Client: The site on molybdenum-containing formylmethanofuran dehydrogenase 1 subunit C mixes greasy helix surfaces with polar side chains and loop backbone. How does a nanobody cover the former while satisfying the latter?

The target sequence is: MAEKKITLNMITCRTIQQGVGMEAGKTSQKYFDACTIMHMHPDDMKRLGVWKNTNVRVTSSAGSVIVKAVETREDLVPGLAHIPMGPWANRIVPAYTFSTGEPCFKGFPVDVEVAANERIMGAVEVLQDACGLLRK

The starting nanobody is: ELQLVESGGGLVQAGGSLTVSCAASGFTLSDDTMGWSRQAPGKERELVAAIFPGDFTGYADTVKGRFTISRDNAKNTLYLQMNSLKPEDTAMYYCAKLVLEPPRRGMYWGQGTQVTVSG

The predicted pose of the binder on its target:
Amino acid sequence: MAEKKITLNMITCRTIQQGVGMEAGKTSQKYFDACTIMHMHPDDMKRLGVWKNTNVRVTSSAGSVIVKAVETREDLVPGLAHIPMGPWANRIVPAYTFSTGEPCFKGFPVDVEVAANERIMGAVEVLQDACGLLRK
Amino acid sequence: ELQLVESGGGLVQAGGSLTVSCAASGFTLSDDTMGWSRQAPGKERELVAAIFPGDFTGYADTVKGRFTISRDNAKNTLYLQMNSLKPEDTAMYYCAKLVLEPPRRGMYWGQGTQVTVSG
């Protein structure tokens, strides 16, 4: 029986691919597609009962975001997940993880649940949602 | 001292085009996430466009395909090209510097420039 919600340790990384390497004619859609995913281990996807390319809600102490679950081709271990650095990952990075200033944030716990019928926010929309937590 | 000064607003006919500009001083515009917000009378402030380090861009659904955000790093200036303008686009437009990383997320903006779309 699939679990309704599982807890994973999430990391997010600033990568050269996100800051450089843009080709001529690259669009905001490519950035959106690259940053609105969570890489998950197949065992964790099985635990949650989620198929690849299905939306999930990812919740930390800092909030929630909707992203697409993607089976990783990289060597992630079960219990570890990755969302590429960007507006969606930043929406849920807790304040206590920010003290390093390094390219990769220290891992932090997230709850993950299936959200198949929920839409992924656009880049502007998620920034607007995040900015509602501070002064105008 | 950080300053954002918007300009280029005005009156334009529906279907027309207008470019607004934002001169930034006190920081290097290319290193930050920048955006344009607008506020129409009686409505909440709305972020309509953003540009990220590496020049990735994003737009609100209400302006997608009509508005283009860009920057000239040599002039430390942010632009919003607005095409196919509608009366609903009438608002005060603010250049915004966005702080995305914890512990303090938010927007900082200038005095704004008025865009009025008639017809």

Consultant: We can compare variants with the best design so far, the incumbent. All structures and outcomes here are inferred from computed models, not measured. Numbering is sequential along each chain, not by an antibody scheme, and residues are the binder's unless marked as the target's.

Client: F56 in CDR2 rests against target M22 and Y31. In CDR3, E101 meets target F98 and M107 meets target C131. Weaker or stronger: the binder with F56Y+E101L+M107T?

Consultant: Neither, by prediction, so the start remains the incumbent. The variant has no reliable placement on the target, which leaves its contacts unknown.

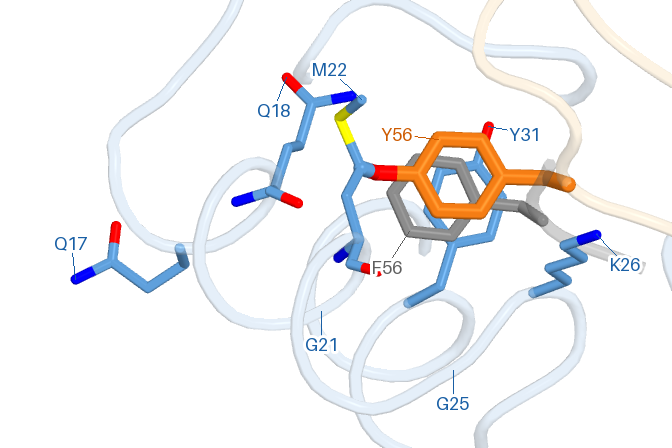
F56Y is shown near target M22 and Y31, with the old side chain gray, the new one orange and target residues blue. The close-ups each come from a single predicted structure, whose polar contacts are dashed; the text goes by what most predictions agree on, which may be fewer bonds.

Client: R105 in CDR3 hydrogen-bonds to the backbone of target N90 and V93 and touches target L134. If I introduce F56Y+E101R+R105E, does binding go down?

Consultant: Yes, it is predicted to drop, and the docking is uncertain. Glutamate cannot donate arginine's hydrogen bonds, a plausible cause, though the other changes may contribute.

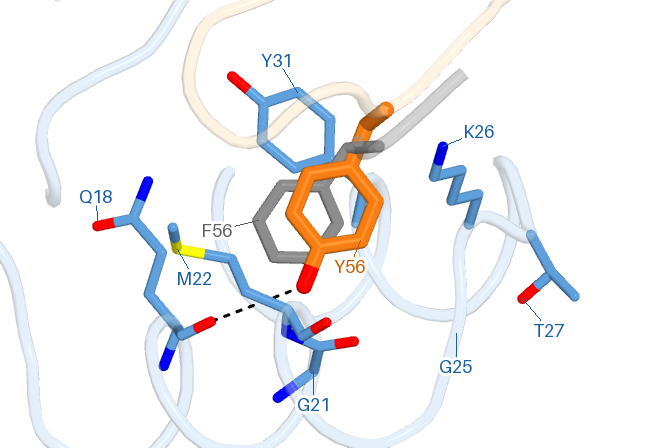
F56Y is shown beside target M22, K26 and Y31.

Client: P53 in CDR2 has no lasting target contact. Can you tell me whether P53T+E101D+R105L damages the interface?

Consultant: Yes, predicted binding suffers, and no dependable arrangement emerges. Losing R105 is again a suspect, but this round does not isolate it.

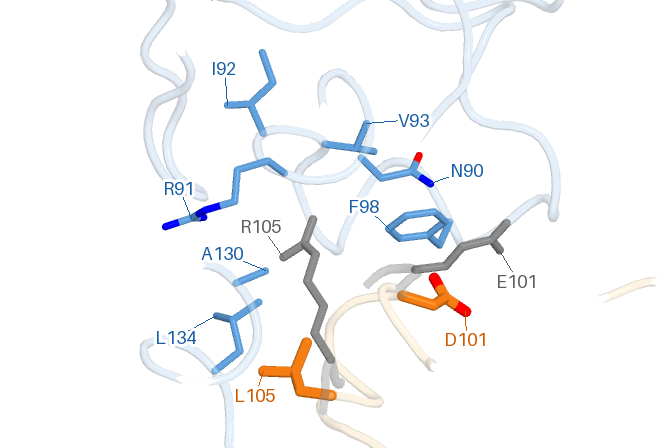
R105L and E101D are shown with target N90, V93 and F98.

Client: F52 in CDR2 lies against target P87, A123 and L127, while P103 in CDR3 grazes target A95 and F98. Weaker or stronger with F52L+F56V+P103Y?

Consultant: Stronger in the model, making this the incumbent. L52 meets target Y31 and P87, V56 also meets that tyrosine, and Y103 only brushes target A95. T33 in CDR1 gains target L127, while R105 gains target C131 but loses its bond to target V93. Smaller hydrophobic side chains may seat CDR2 better, though no single change can take the credit.

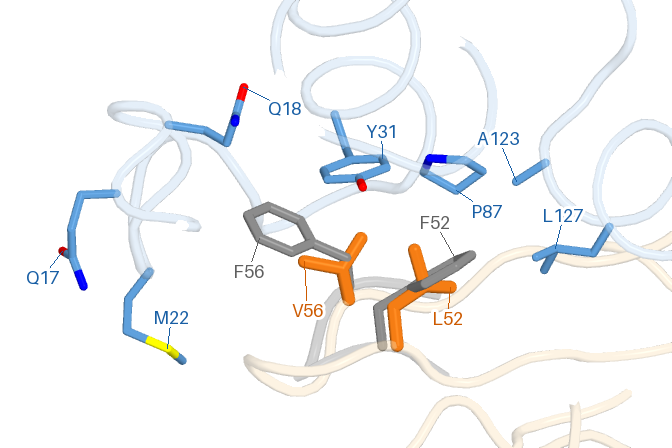
F52L and F56V are shown among target M22, Y31, P87 and L127.

Client: G106 in CDR3 hardly reaches target C131. If I introduce G106R, does binding go down?

Consultant: No, it is predicted to rise, and the change is carried forward. R106 itself still only skims that cysteine. However, L100's backbone and R105 gain hydrogen bonds to target N90, and R105 trades its contact with target C131 for the bond to target V93. The benefit seems indirect, perhaps through the loop's shape.

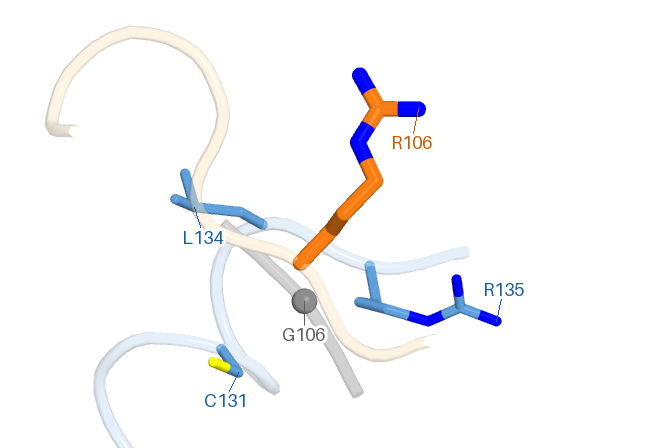
G106R is shown near target C131, L134 and R135.

Client: R105 now bonds to target N90 and V93 and leans on target A130, while Y108 in CDR3 has no regular partner. Would R105F+R106L+Y108Q damage the interface?

Consultant: Yes, modelled binding suffers badly, with no trustworthy docking. Phenylalanine offers bulk without hydrogen-bond donors, which may explain part of the loss.

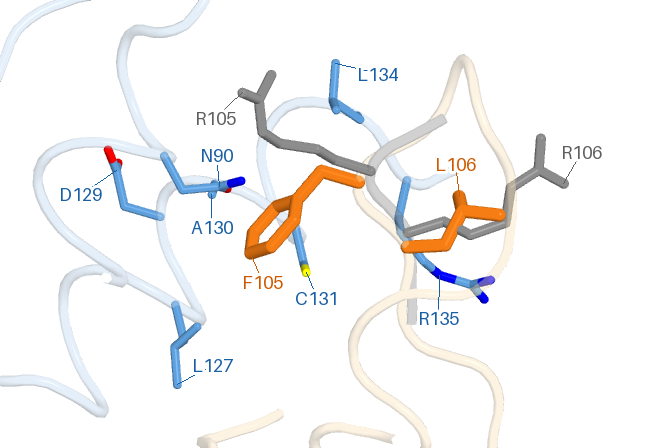
R105F and R106L are shown near target N90, A130 and C131, with the variant laid onto the earlier design's pose.

Client: P102 in CDR3 sits against target V93 and F98. Weaker or stronger with P102L+R105L+R106M?

Consultant: Far weaker, by prediction. The new contacts cannot be read reliably. Both arginines are again replaced, so their roles remain entangled.

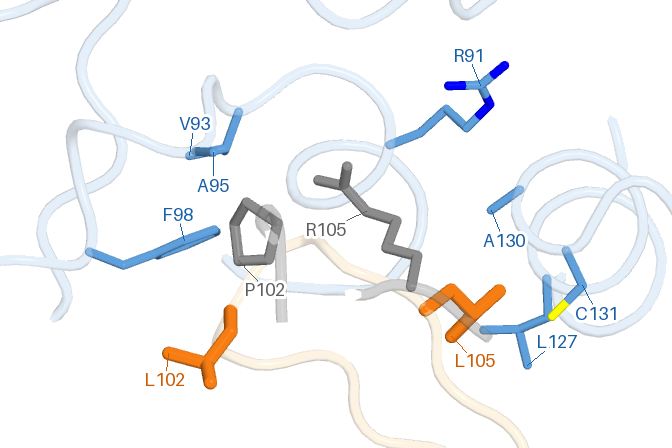
R105L and P102L are shown with target V93, F98 and A130.

Client: If I introduce only R105W, replacing the partner of target N90 and V93, does binding go down?

Consultant: Yes, predicted binding drops steeply, and the binder has no convincing placement. This isolates position 105. Tryptophan is large and has a donor, but presumably cannot reproduce arginine's flexible reach and charged, branched tip.

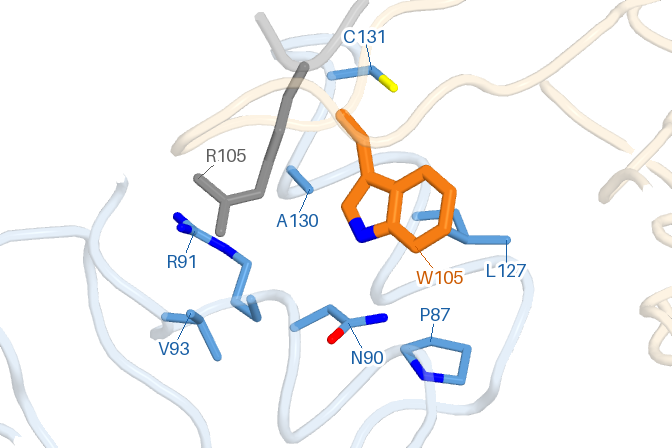
R105W is shown among target N90, V93 and A130.

Client: V56 touches target M22 and Y31, and L98 in CDR3 touches target L127 and C131. Can you tell me whether V56L+L98V+Y108F damages the interface?

Consultant: Yes, binding is expected to suffer greatly. These conservative changes may disturb a close hydrophobic fit, but without a reliable structure the cause stays open.

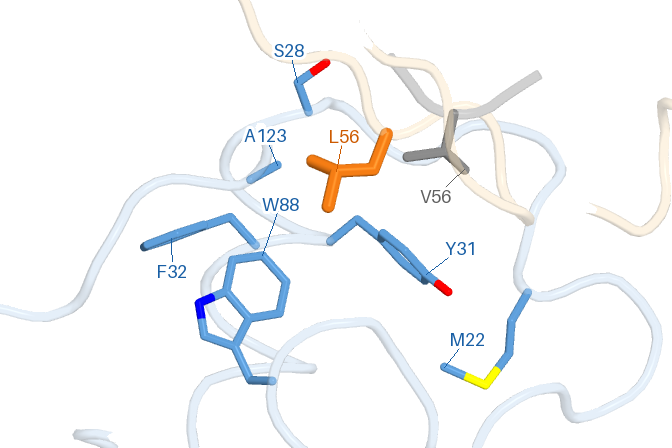
V56L is shown near target M22, S28 and Y31.

Client: E101 now only grazes target F98, P102 covers target V93 and F98, and M107 meets target C131. Weaker or stronger with E101R+P102S+M107A?

Consultant: Weaker in the prediction. R101 has no steady partner, S102 skims target V93, P94 and A95, and A107 meets target L133. L100 gains target P87, while R105 loses one bond to target N90 and gains one to the backbone of target R91. Looser packing around the loop may be responsible.

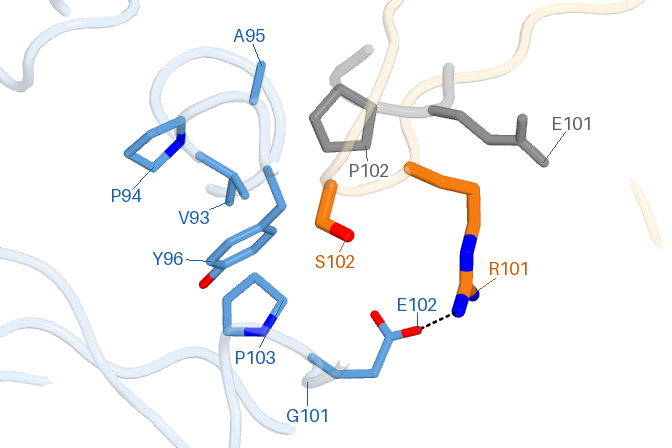
P102S and E101R are shown beside target V93, P94 and A95.

Client: G58 in CDR2 just brushes target V124. If I introduce G58V+P102S+M107A, does binding go down?

Consultant: No, it is predicted to hold about steady, and the incumbent stays. V58 rests on target A123 and V124, S102 bonds to the backbone of target A95, and A107 grazes target L134. Framework L47 gains target L127 as L98 loses it, and L100 and R105 each lose a bond to target N90. Gains and losses may cancel.

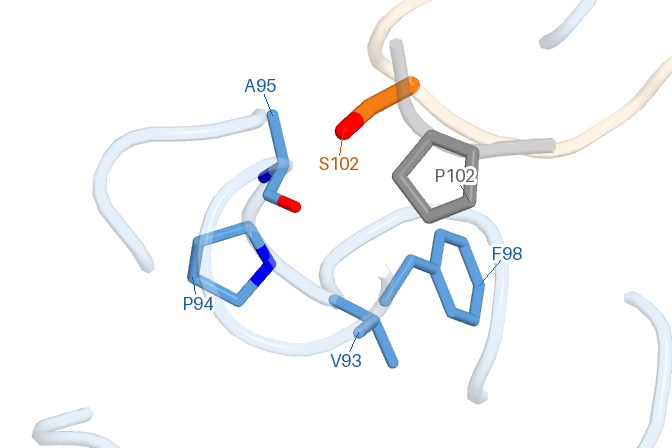
P102S is shown with target V93, A95 and F98.

Client: The incumbent's R105 still engages target N90, V93 and A130. Would R105M alone damage the interface?

Consultant: Yes, computed binding suffers severely, and the docking is unresolved. Methionine is long and flexible but has neither charge nor side-chain donors, suggesting that arginine's polar tip is what counts.

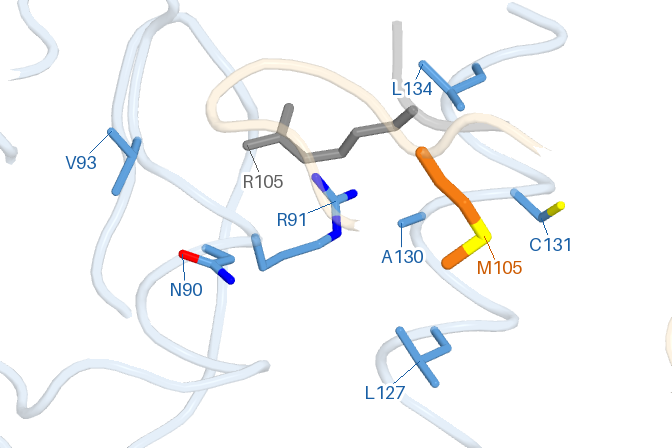
R105M is shown among target N90, V93 and A130.

Client: Y103 makes only glancing contact with target A95. Weaker or stronger with Y103G?

Consultant: Stronger, by prediction, and it becomes the incumbent. G103 also just brushes that alanine, while R105 now nestles against target N90. The ring apparently adds little, and glycine's backbone freedom may help the loop settle.

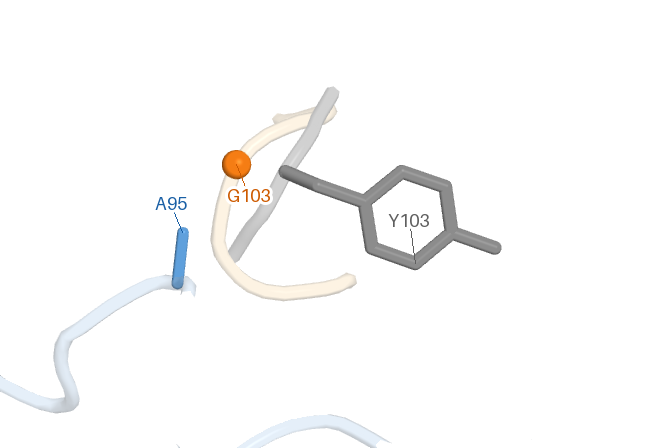
Y103G is shown beside target A95.

Client: P53 now skims target M22, D55 in CDR2 has no steady partner, and E101 lies against target F98. If I introduce P53S+D55G+E101G, does binding go down?

Consultant: Yes, it drops in the model. None of the new residues holds a target contact. T57 loses its backbone bond to target S28, and L100 and R105 each lose a bond to target N90, so both loops may be less well seated.

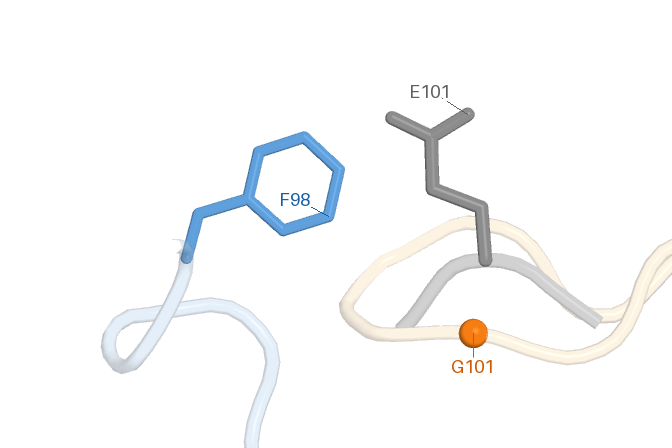
E101G is shown beside target F98.

Client: G54 in CDR2 scarcely reaches target M22, and M107 rests on target C131. Can you tell me whether G54P+D55Y+M107L damages the interface?

Consultant: Yes, binding is predicted to suffer. P54 and Y55 find no lasting partners, and L107 only grazes target C131 and L134. L98 loses target L127, and the same bonds to target N90 disappear. A stiffer CDR2 or a poorer fit of branched leucine could be responsible.

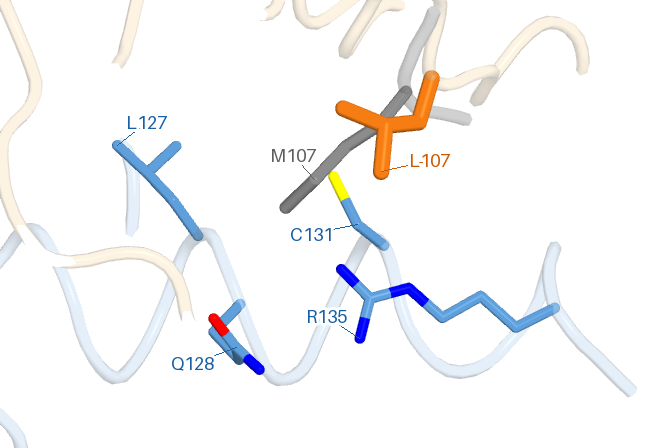
M107L is shown near target L127, Q128 and C131.

Client: L100 in CDR3 touches target L127 and bonds through its backbone to target N90. Weaker or stronger with L100Y?

Consultant: Weaker, as modelled. Y100 keeps both interactions, adds a bond to the backbone of target P87, and presses on target P87, N90 and A130. Framework W109 gains target K136, but R105 stops packing against target N90. The added contacts do not explain a loss, though the ring may crowd the arginine.

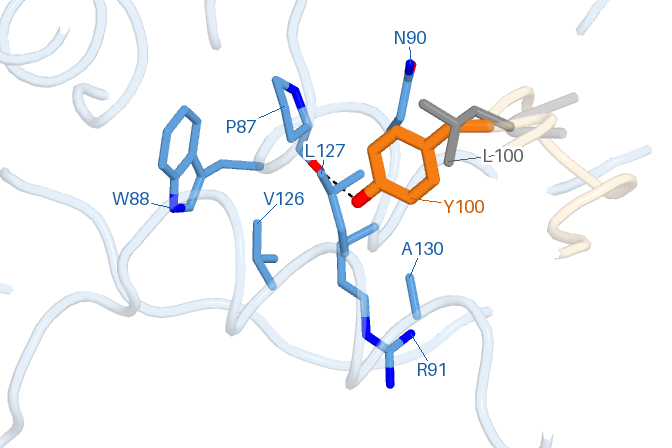
L100Y is shown among target P87, N90, L127 and A130.

Client: G58 skims target S28 and V124, and R104 in CDR3 skims target L134. R105 engages target N90, V93, A130 and L134. If I introduce G58R+R104G+R105N, does binding go down?

Consultant: Yes, predicted binding falls sharply, with no credible placement. Asparagine can donate hydrogen bonds but may be too short to stand in for arginine. The other changes could also hurt.

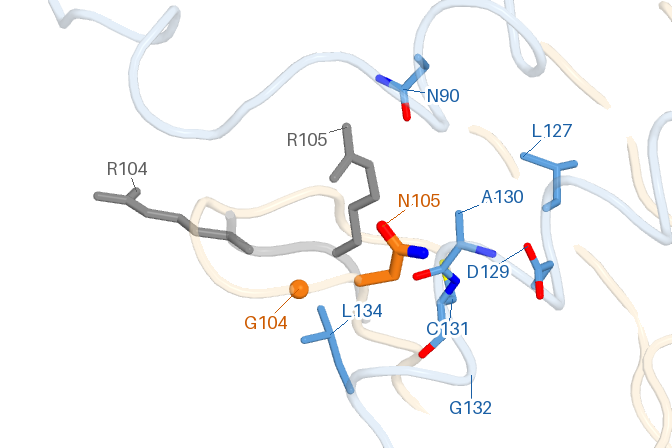
R105N and R104G are shown near target N90, A130 and L134, with the variant laid onto the earlier design's pose.

Client: T57 in CDR2 bonds to target S28 through both backbone and side chain. V99 in CDR3 brushes target C131, and R106 brushes target C131 and L134. Would T57R+V99Y+R106G damage the interface?

Consultant: No, it is predicted to benefit binding, and this becomes the incumbent. R57 keeps only the backbone bond, Y99 and G106 remain as peripheral as their predecessors, and R105 loses its packing against target N90. These contacts do not explain the gain. Despite its earlier benefit, R106 appears dispensable in this combination.

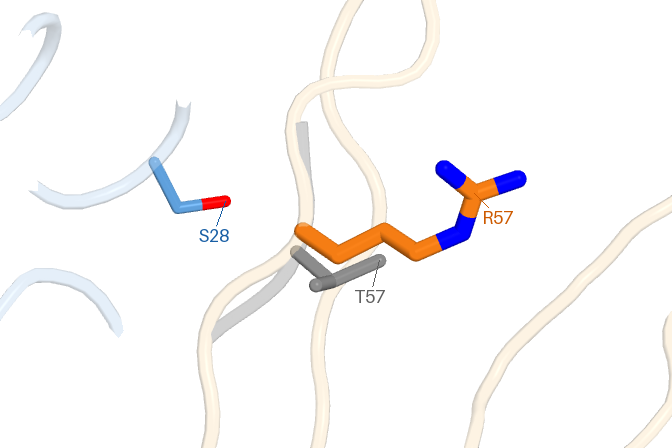
T57R is shown beside target S28.

Client: Which design comes out best overall?

Consultant: This incumbent, which carries F52L+F56V+T57R+V99Y+P103G relative to the start, with position 106 back to glycine. Its predicted binding is far better than the start's, although confidence in the modelled interface is only moderate.

Its sequence is: ELQLVESGGGLVQAGGSLTVSCAASGFTLSDDTMGWSRQAPGKERELVAAILPGDVRGYADTVKGRFTISRDNAKNTLYLQMNSLKPEDTAMYYCAKLYLEPGRRGMYWGQGTQVTVSG

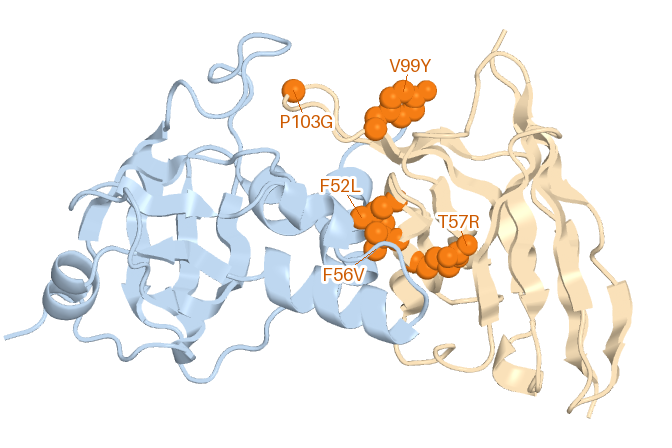
The whole final complex is shown with the target pale blue, the binder pale orange and the side chains that differ from the start as orange spheres.

Client: So what does this target want from a binder?

Consultant: Above all, the predictions favor arginine at 105, hydrogen-bonding to target N90 and to the backbone of target N90 and V93. Every variant replacing it fares worse, including the single changes. The binder's backbone adds bonds from L100 to target N90, R57 to target S28 and L47 to target Q128.

Around these bonds, the predictions favor closely fitted nonpolar side chains. L52 and V56 cover target Y31, and P102 covers target V93 and F98. T33, L47, L98, L100 and M107 line the target helix bearing V124, L127, Q128 and C131, with W109 against target R135 beyond it. Most of these preferences rest on contacts or grouped changes, so they are less certain. Single changes do favor leucine over tyrosine at 100, and glycine over tyrosine at 103.

The predictions argue against replacing R105, adding aromatic bulk at 100 merely to gain contacts, and assuming that conservative changes at packed positions such as 56 and 98 are harmless.